Substitutions in a helical minibinder against a yeast cysteine desulfurase

The binder covered a long, mostly helical surface of the target, annotated as a cysteine desulfurase from Saccharomycetales. This surface ran from an aromatic patch, across a mix of polar and nonpolar side chains, to an aliphatic stretch near the C-terminus. The 79-residue binder laid two helices along it.

Target sequence: MVKESQAQVLNLYRTFLRYSNNFENYNFRNYFIRKTKDSFRANRSIEEKDIPEFLLKAQKDLQVLKRQSTISQMYHFDKSVVEKLDHDIYELARRSNS

Starting binder sequence: DDKIIKALKSIIKKSKEAIKELKELAKYLIKNSDDPDEALNLAKSDEKEIQQNKKTAKKLIKKILKIDKKKKKKKKKKH

Predicted complex (target, then binder):
Amino acid sequence: MVKESQAQVLNLYRTFLRYSNNFENYNFRNYFIRKTKDSFRANRSIEEKDIPEFLLKAQKDLQVLKRQSTISQMYHFDKSVVEKLDHDIYELARRSNS
Amino acid sequence: DDKIIKALKSIIKKSKEAIKELKELAKYLIKNSDDPDEALNLAKSDEKEIQQNKKTAKKLIKKILKIDKKKKKKKKKKH
Repeated sequence: MVKESQAQVLNLYRTFLRYSNNFENYNFRNYFIRKTKDSFRANRSIEEKDIPEFLLKAQKDLQVLKRQSTISQMYHFDKSVVEKLDHDIYELARRSNS
Repeated sequence: DDKIIKALKSIIKKSKEAIKELKELAKYLIKNSDDPDEALNLAKSDEKEIQQNKKTAKKLIKKILKIDKKKKKKKKKKH
């Protein structure tokens, strides 16, 4: 039971780190990696009676992190598309006027 | 060109949603963080970038529409 609960905690830790690393913004990425490590270190000695509440809270936080890291990746892609179109339309307008 | 305008309108719509989600993230981080000033500053910086990208997309739509008007005027003069 303790080993199963520890396995669940370890899996959550790995998942939090994965989603944190998906942030394209360096400052958010480092912020969430740091917060993830600090949170799991603070709960290293968590009593077995408190693990279910910790897991419930962590699952809610994980959904927030997953959603926000996905939006970060989508925004970064959209920014690149707008920048490329801005360049391409400028070049097209310049050639048409020539 | 209609495809490019549709893509730019989609990006503008997604940018509005991204700003909304960023504000929800900021509220969550302020409530759940020992360092709410850092979280607020990160959110403000990202919002500025998303707003600028949205502004550029709107400007590009206007540029494409101007180019289309010029093409239509050239066709009328040839007739």

All structures and outcomes reflect a computational view of the interface, not laboratory measurement. Each mutant was built on and compared with the parent sequence, meaning the best design up to that point.

Predicted binding to the target, given N53E, dropped. The binder's Asn53, in helix 2, had rested against target Tyr75, Lys79 and Val82, whereas the mutant could not be placed with confidence. A longer, charged side chain may have suited this partly nonpolar site poorly, despite the nearby lysine. The change was discarded.

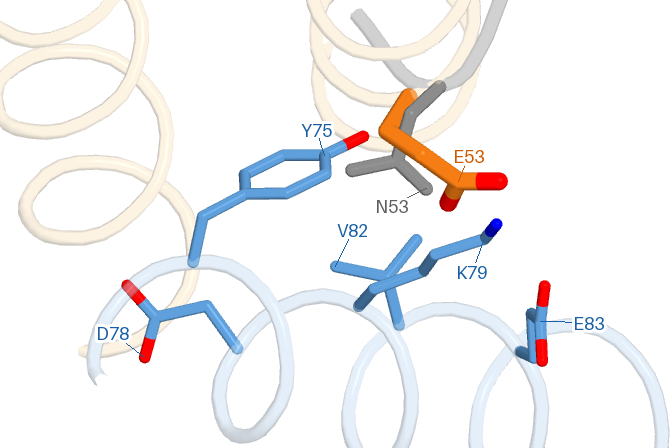
N53E is shown with target Tyr75, Lys79 and Val82, with the old side chain in gray, the new one in orange and target residues in blue. These views use one predicted model apiece and draw its polar contacts as dashes; the text counts only contacts that most of the models share.

For L8Y, the consequence was much worse predicted binding. The binder's Leu8, in helix 1, had made a hydrophobic contact with target Leu85, and no reliable pose emerged with tyrosine. The larger, more polar ring probably fitted this aliphatic site badly, and leucine stayed.

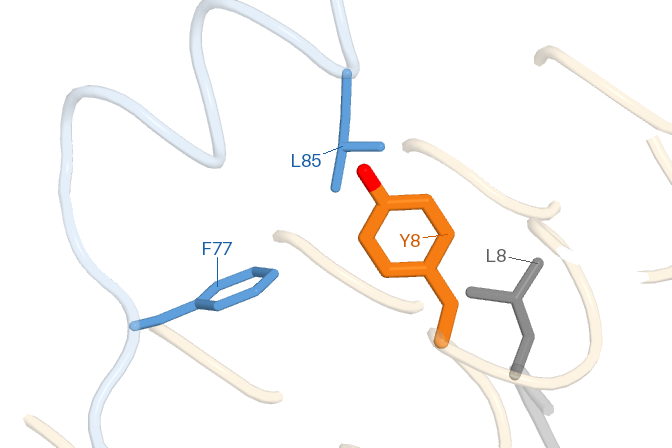
L8Y is shown with target Phe77 and Leu85.

Together, Y28V, D46Q and T56Y hurt predicted binding. In the parent sequence, Tyr28 had touched target Asp61 and Val64 and hydrogen-bonded to the former, Asp46 had bonded to target Asn25 and touched Phe28, and Thr56 had met target Val82. The mutant's placement was uncertain and no single change could be blamed. None was kept.

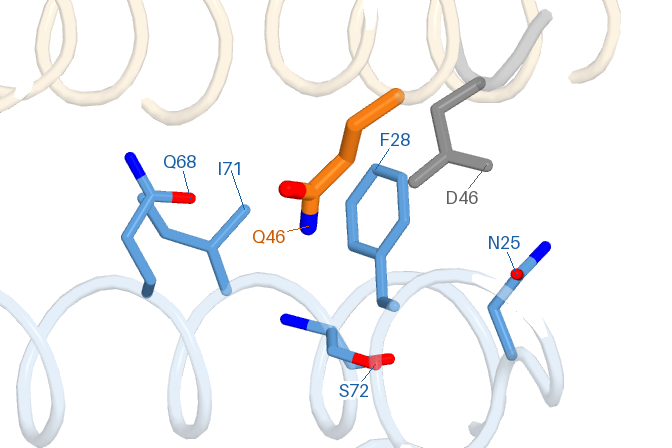
D46Q is shown with target residues including Asn25 and Phe28.

With L60Y, modelled binding fell. The binder's Leu60, in helix 2, had nestled against target Leu85, Asp86 and Ile89, and the tyrosine mutant lacked a dependable pose. An aromatic ring may have been the wrong shape for this largely aliphatic site, and it was not retained.

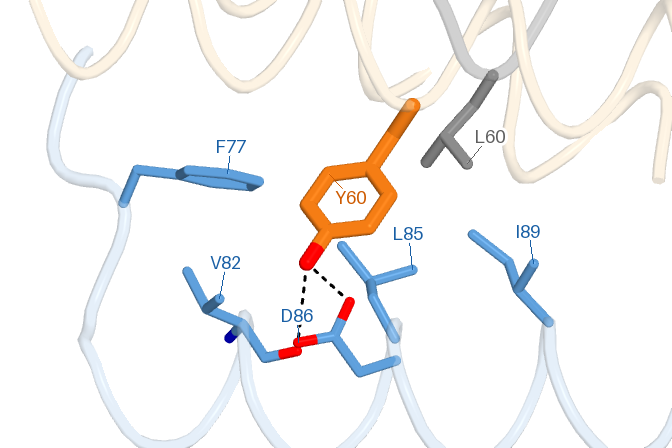
L60Y is shown with target residues including Leu85, Asp86 and Ile89.

The L60M mutant also had worse predicted binding. Methionine preserved hydrophobic character, yet the leucine's contacts with target Leu85, Asp86 and Ile89 again gave way to an uncertain pose. Both results suggested a preference for leucine's compact, branched shape, and the parent sequence stood.

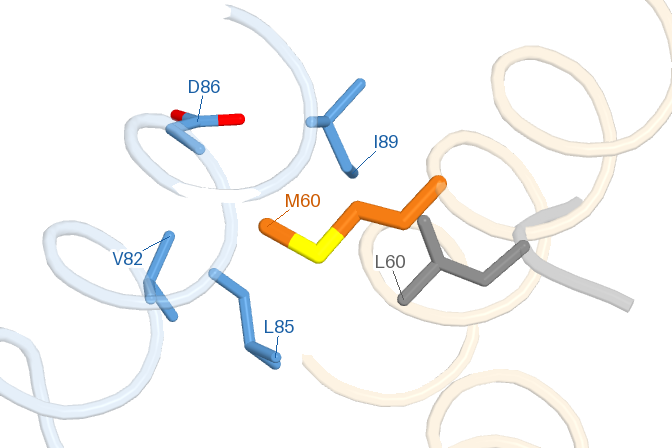
L60M is shown with target Val82, Leu85, Asp86 and Ile89.

The A39L change helped predicted binding. The binder's Ala39, in helix 2, had only grazed target Tyr31, while leucine reached both Phe28 and Tyr31. The added hydrocarbon probably filled space against these rings. This mutant became the parent sequence.

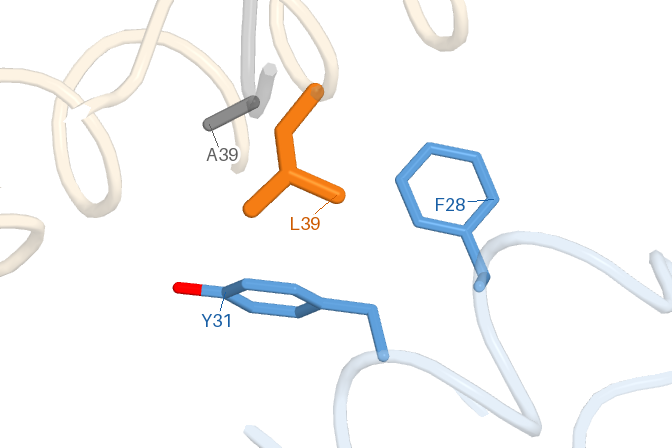
A39L is shown with target Phe28 and Tyr31.

Computed binding, given L8Y on this new background, dropped sharply. The binder's contact from Leu8 to target Leu85 was again replaced by an unreliable pose. Leu39, far along the interface, evidently did not compensate, and the change was rejected.

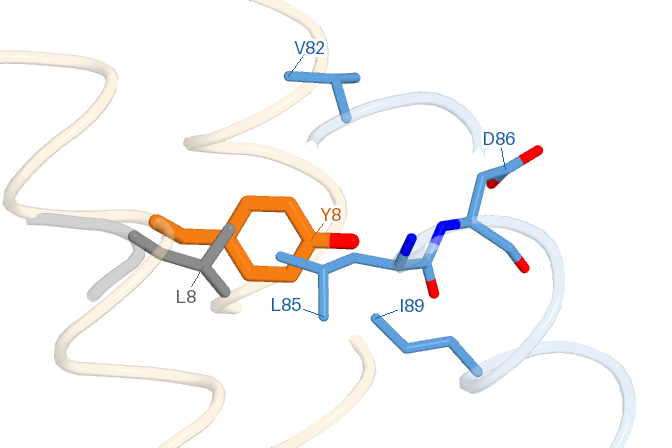
L8Y is shown with target Val82, Leu85, Asp86 and Ile89.

For L8R, predicted binding likewise worsened greatly. Arginine put a long, charged side chain where leucine had met target Leu85, and the complex could not be modelled confidently. Like tyrosine, it pointed to a need for a modestly sized nonpolar residue, so Leu8 remained.

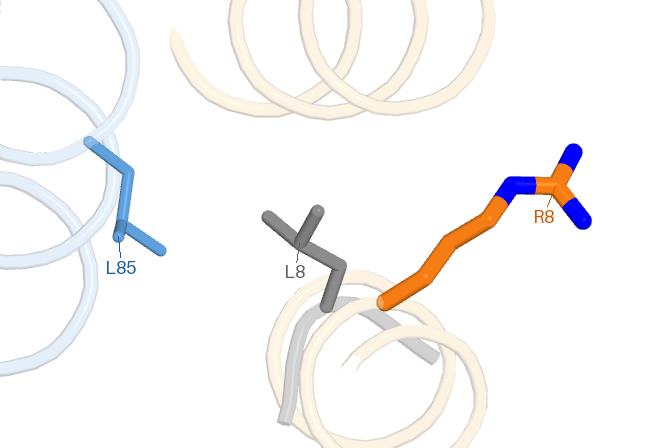
L8R is shown with target Leu85, the mutant laid onto the earlier design's pose.

The Y28N change hurt modelled binding. The binder's Tyr28, in helix 1, had lain against target Asp61 and Val64, but asparagine made no lasting contact. It was presumably too short and polar to replace the ring, and was dropped.

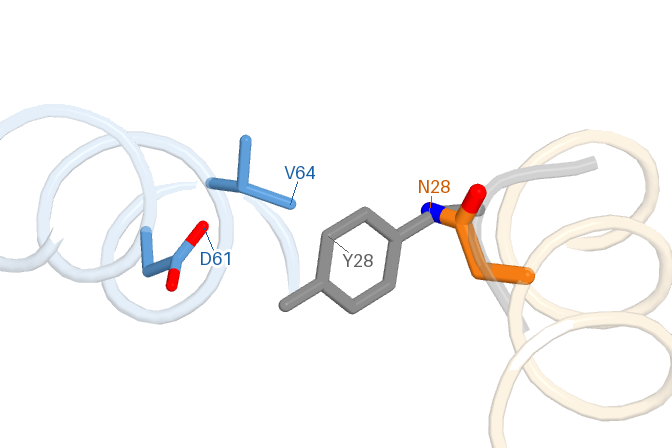
Y28N is shown with target Asp61 and Val64.

Predicted binding, given K14I, A18L and L39I together, fell steeply. The binder's Lys14 had touched target Met74 and formed a salt bridge with Asp78, its Ala18 had brushed target Ile71, and its Leu39 had met target Phe28 and Tyr31. No trustworthy pose resulted. Removing the charge could have contributed, but the effects were inseparable, and all were discarded.

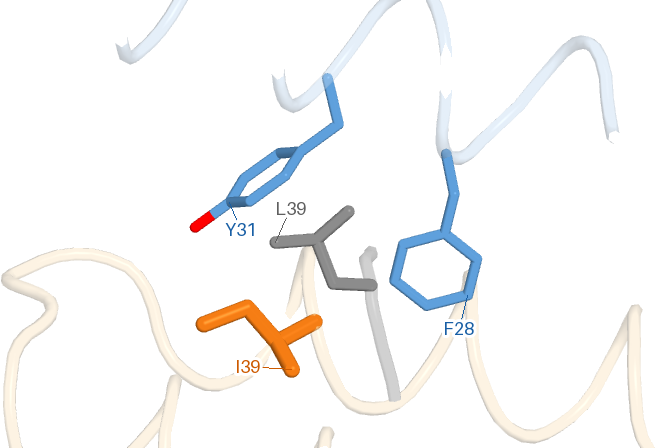
L39I is shown with target Phe28 and Tyr31.

For Y28F, predicted binding held about level. Phenylalanine lay against target Asp61 and Val64 as tyrosine had. Taken with the asparagine result, this implied that the ring mattered more than the hydroxyl. With no clear gain, the parent sequence kept tyrosine.

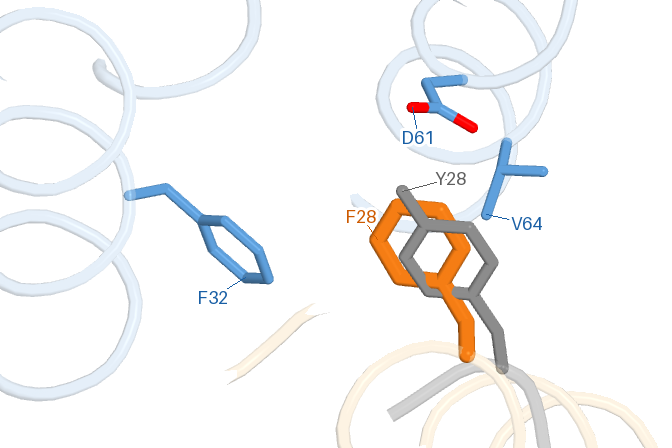
Y28F is shown with target Phe32, Asp61 and Val64.

The L39I change alone hurt predicted binding. Leucine had engaged target Phe28 and Tyr31, whereas isoleucine only skimmed Tyr31. Elsewhere, the binder's Ile50 gained a backbone hydrogen bond to target Tyr75, but its Lys14 lost the salt bridge to Asp78 and its Lys63 left Ile89. Branching nearer the backbone may have altered how the helix sat. Leu39 was retained.

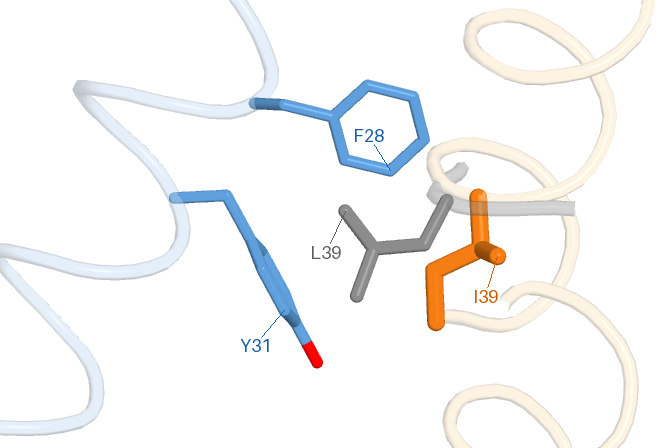
L39I is shown with target Phe28 and Tyr31.

Modelled binding, given L42M, rose. At this helix 2 position, both leucine and methionine contacted target Asn27 and Phe28, so the contacts did not explain the gain. The flexible methionine may have settled better against the aromatic ring. The change joined Leu39 in the parent sequence.

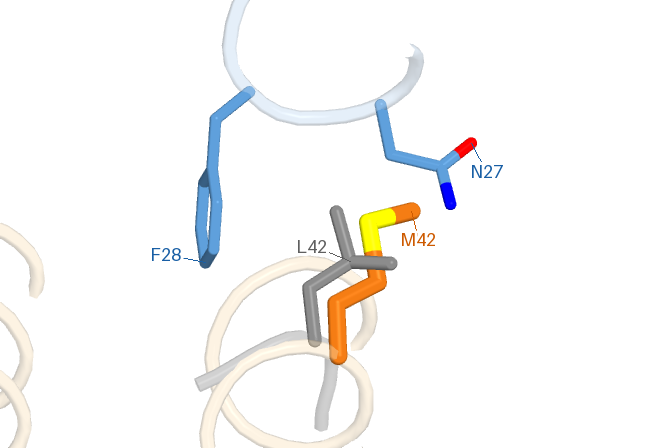
L42M is shown with target Asn27 and Phe28.

For S33A, E49D and I50V combined, predicted binding improved. In the binder's loop, Ala33 sat against target Tyr31, which serine had scarcely reached. Asp49 gave up glutamate's salt bridge to target Lys79 and its backbone hydrogen bond to Tyr75, while Val50 kept isoleucine's contact with Tyr75. Better nonpolar packing in the loop was one possible reason, but no change was tested alone. All three were carried forward.

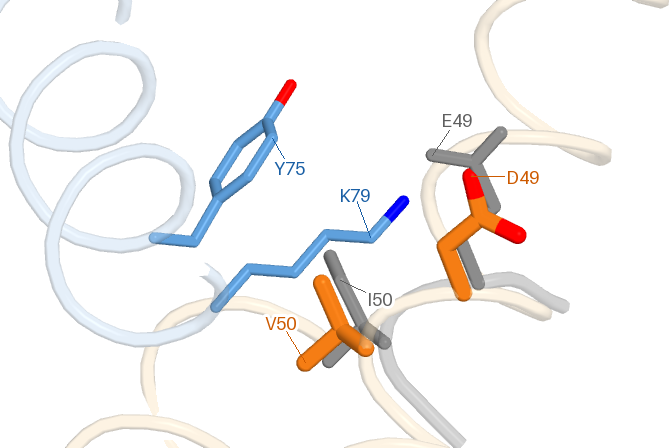
E49D and I50V are shown with target Tyr75 and Lys79.

The combination of L39I, T56F and I64R greatly hurt predicted binding. Each new residue kept its predecessor's partners, with Ile39 adding target Phe32, Phe56 remaining on Val82 and Asp86, and Arg64 adding Leu92. Other gains included a salt bridge from binder Lys63 to target Asp86. In helix 1, however, Glu17 left target Ile71, Glu21 lost a hydrogen bond to Gln68, and Leu25 left Phe32. These losses may have outweighed the gains. Although L39I had been unfavorable alone, its share here was unknown, and the mutant was rejected.

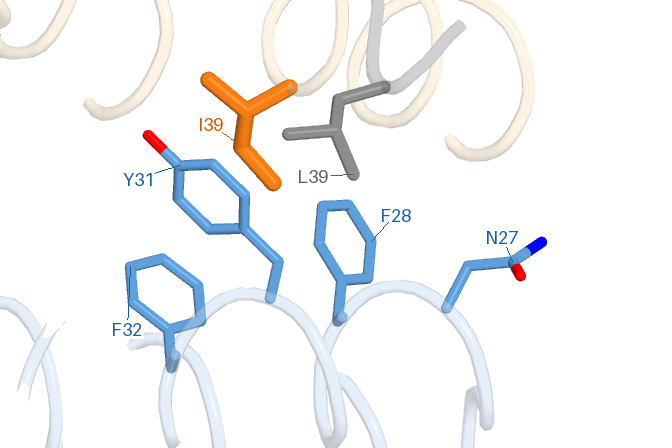
L39I is shown with target Asn27, Phe28, Tyr31 and Phe32.

Predicted binding, given L29M, dropped sharply. Near the end of helix 1, leucine had contacted target Tyr31, whereas methionine turned to Phe32. The binder's Leu25 and Tyr28 both lost Phe32, and its Glu17 lost Ile71. Methionine may have displaced its neighbors, a cost apparently not offset by new contacts such as a hydrogen bond from binder Asn32 to target Lys57. Leu29 stayed.

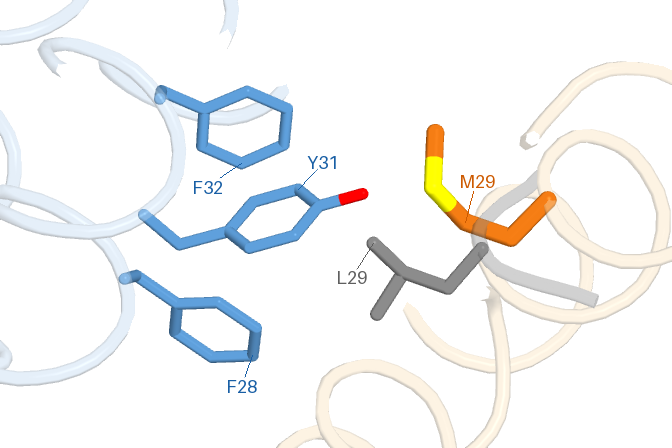
L29M is shown with target Phe28, Tyr31 and Phe32.

For L25V, computed binding worsened markedly. The binder's Leu25 had spanned target Phe28, Phe32 and Gln68, but valine reached only Gln68. Despite some new contacts elsewhere, the binder's Glu21 lost its packing against target Arg67 and its backbone hydrogen bond to Gln68, and Glu17 left Ile71. Valine was probably too short to anchor helix 1 on the rings, and was not kept.

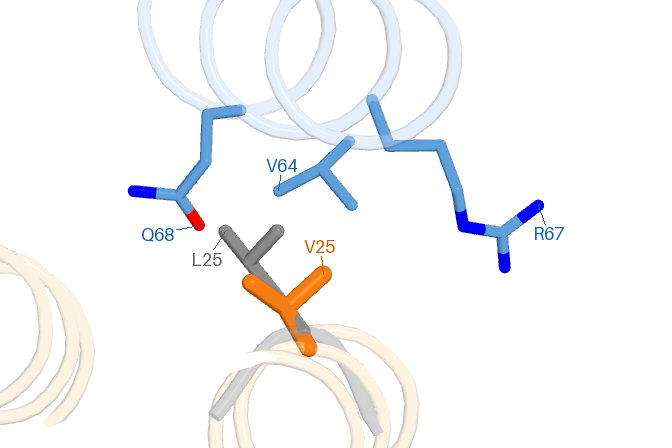
L25V is shown with target Val64, Arg67 and Gln68, the old binder laid onto the new pose.

The S15L change severely hurt predicted binding. The binder's Ser15, in helix 1, had made no consistent contact, and leucine reached target Tyr75. However, binder Ile4 lost target Leu85, and Lys14 lost its salt bridge to Asp78. The extra bulk may have pushed this end of the helix away, and the change was discarded.

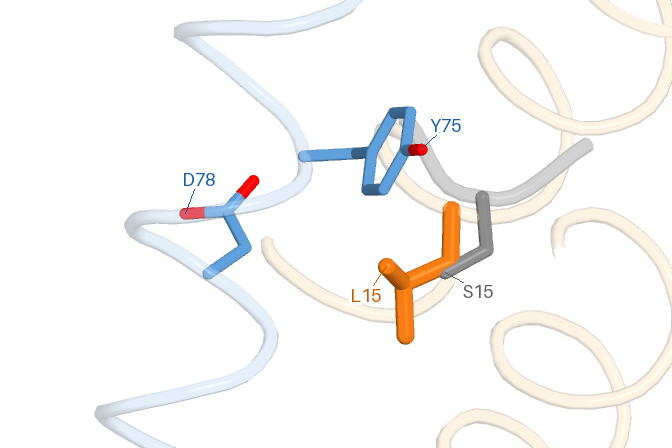
S15L is shown with target Tyr75 and Asp78.

The best design overall carried S33A, A39L, L42M, E49D and I50V. Its predicted binding was far better than that of the starting binder, and its interface was modelled with confidence.

Final binder sequence: DDKIIKALKSIIKKSKEAIKELKELAKYLIKNADDPDELLNMAKSDEKDVQQNKKTAKKLIKKILKIDKKKKKKKKKKH

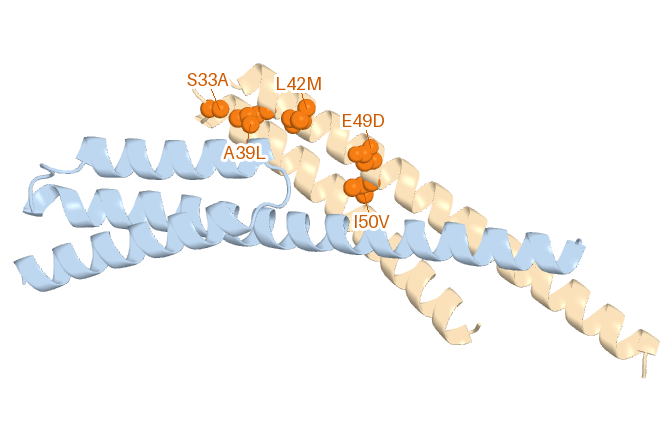
The final complex is shown with the target in pale blue, the binder in pale orange and side chains that differ from the start as orange spheres.

The predictions favored well-fitted nonpolar side chains at both ends of the surface. Against the target's Phe28, Tyr31 and Phe32, they preferred leucine at binder positions 25, 29 and 39 and methionine at 42, with Ala33 supported only as part of a combination. Position 28 called for an aromatic ring against target Asp61 and Val64. At the aliphatic end, around target Leu85 and Ile89, leucine was preferred at binder positions 8 and 60.

In the middle, the favored design kept salt bridges from binder Lys14 to target Asp78 and from Glu21 to Arg67, although neither binder residue was changed alone. It also kept a small residue at 15 and neutral asparagine at 53. The predictions argued against tyrosine or arginine at 8, tyrosine or methionine at 60, shorter residues at 25, asparagine at 28, methionine at 29 and isoleucine at 39. They also disfavored new contacts gained at the expense of helix 1's existing hold on the target.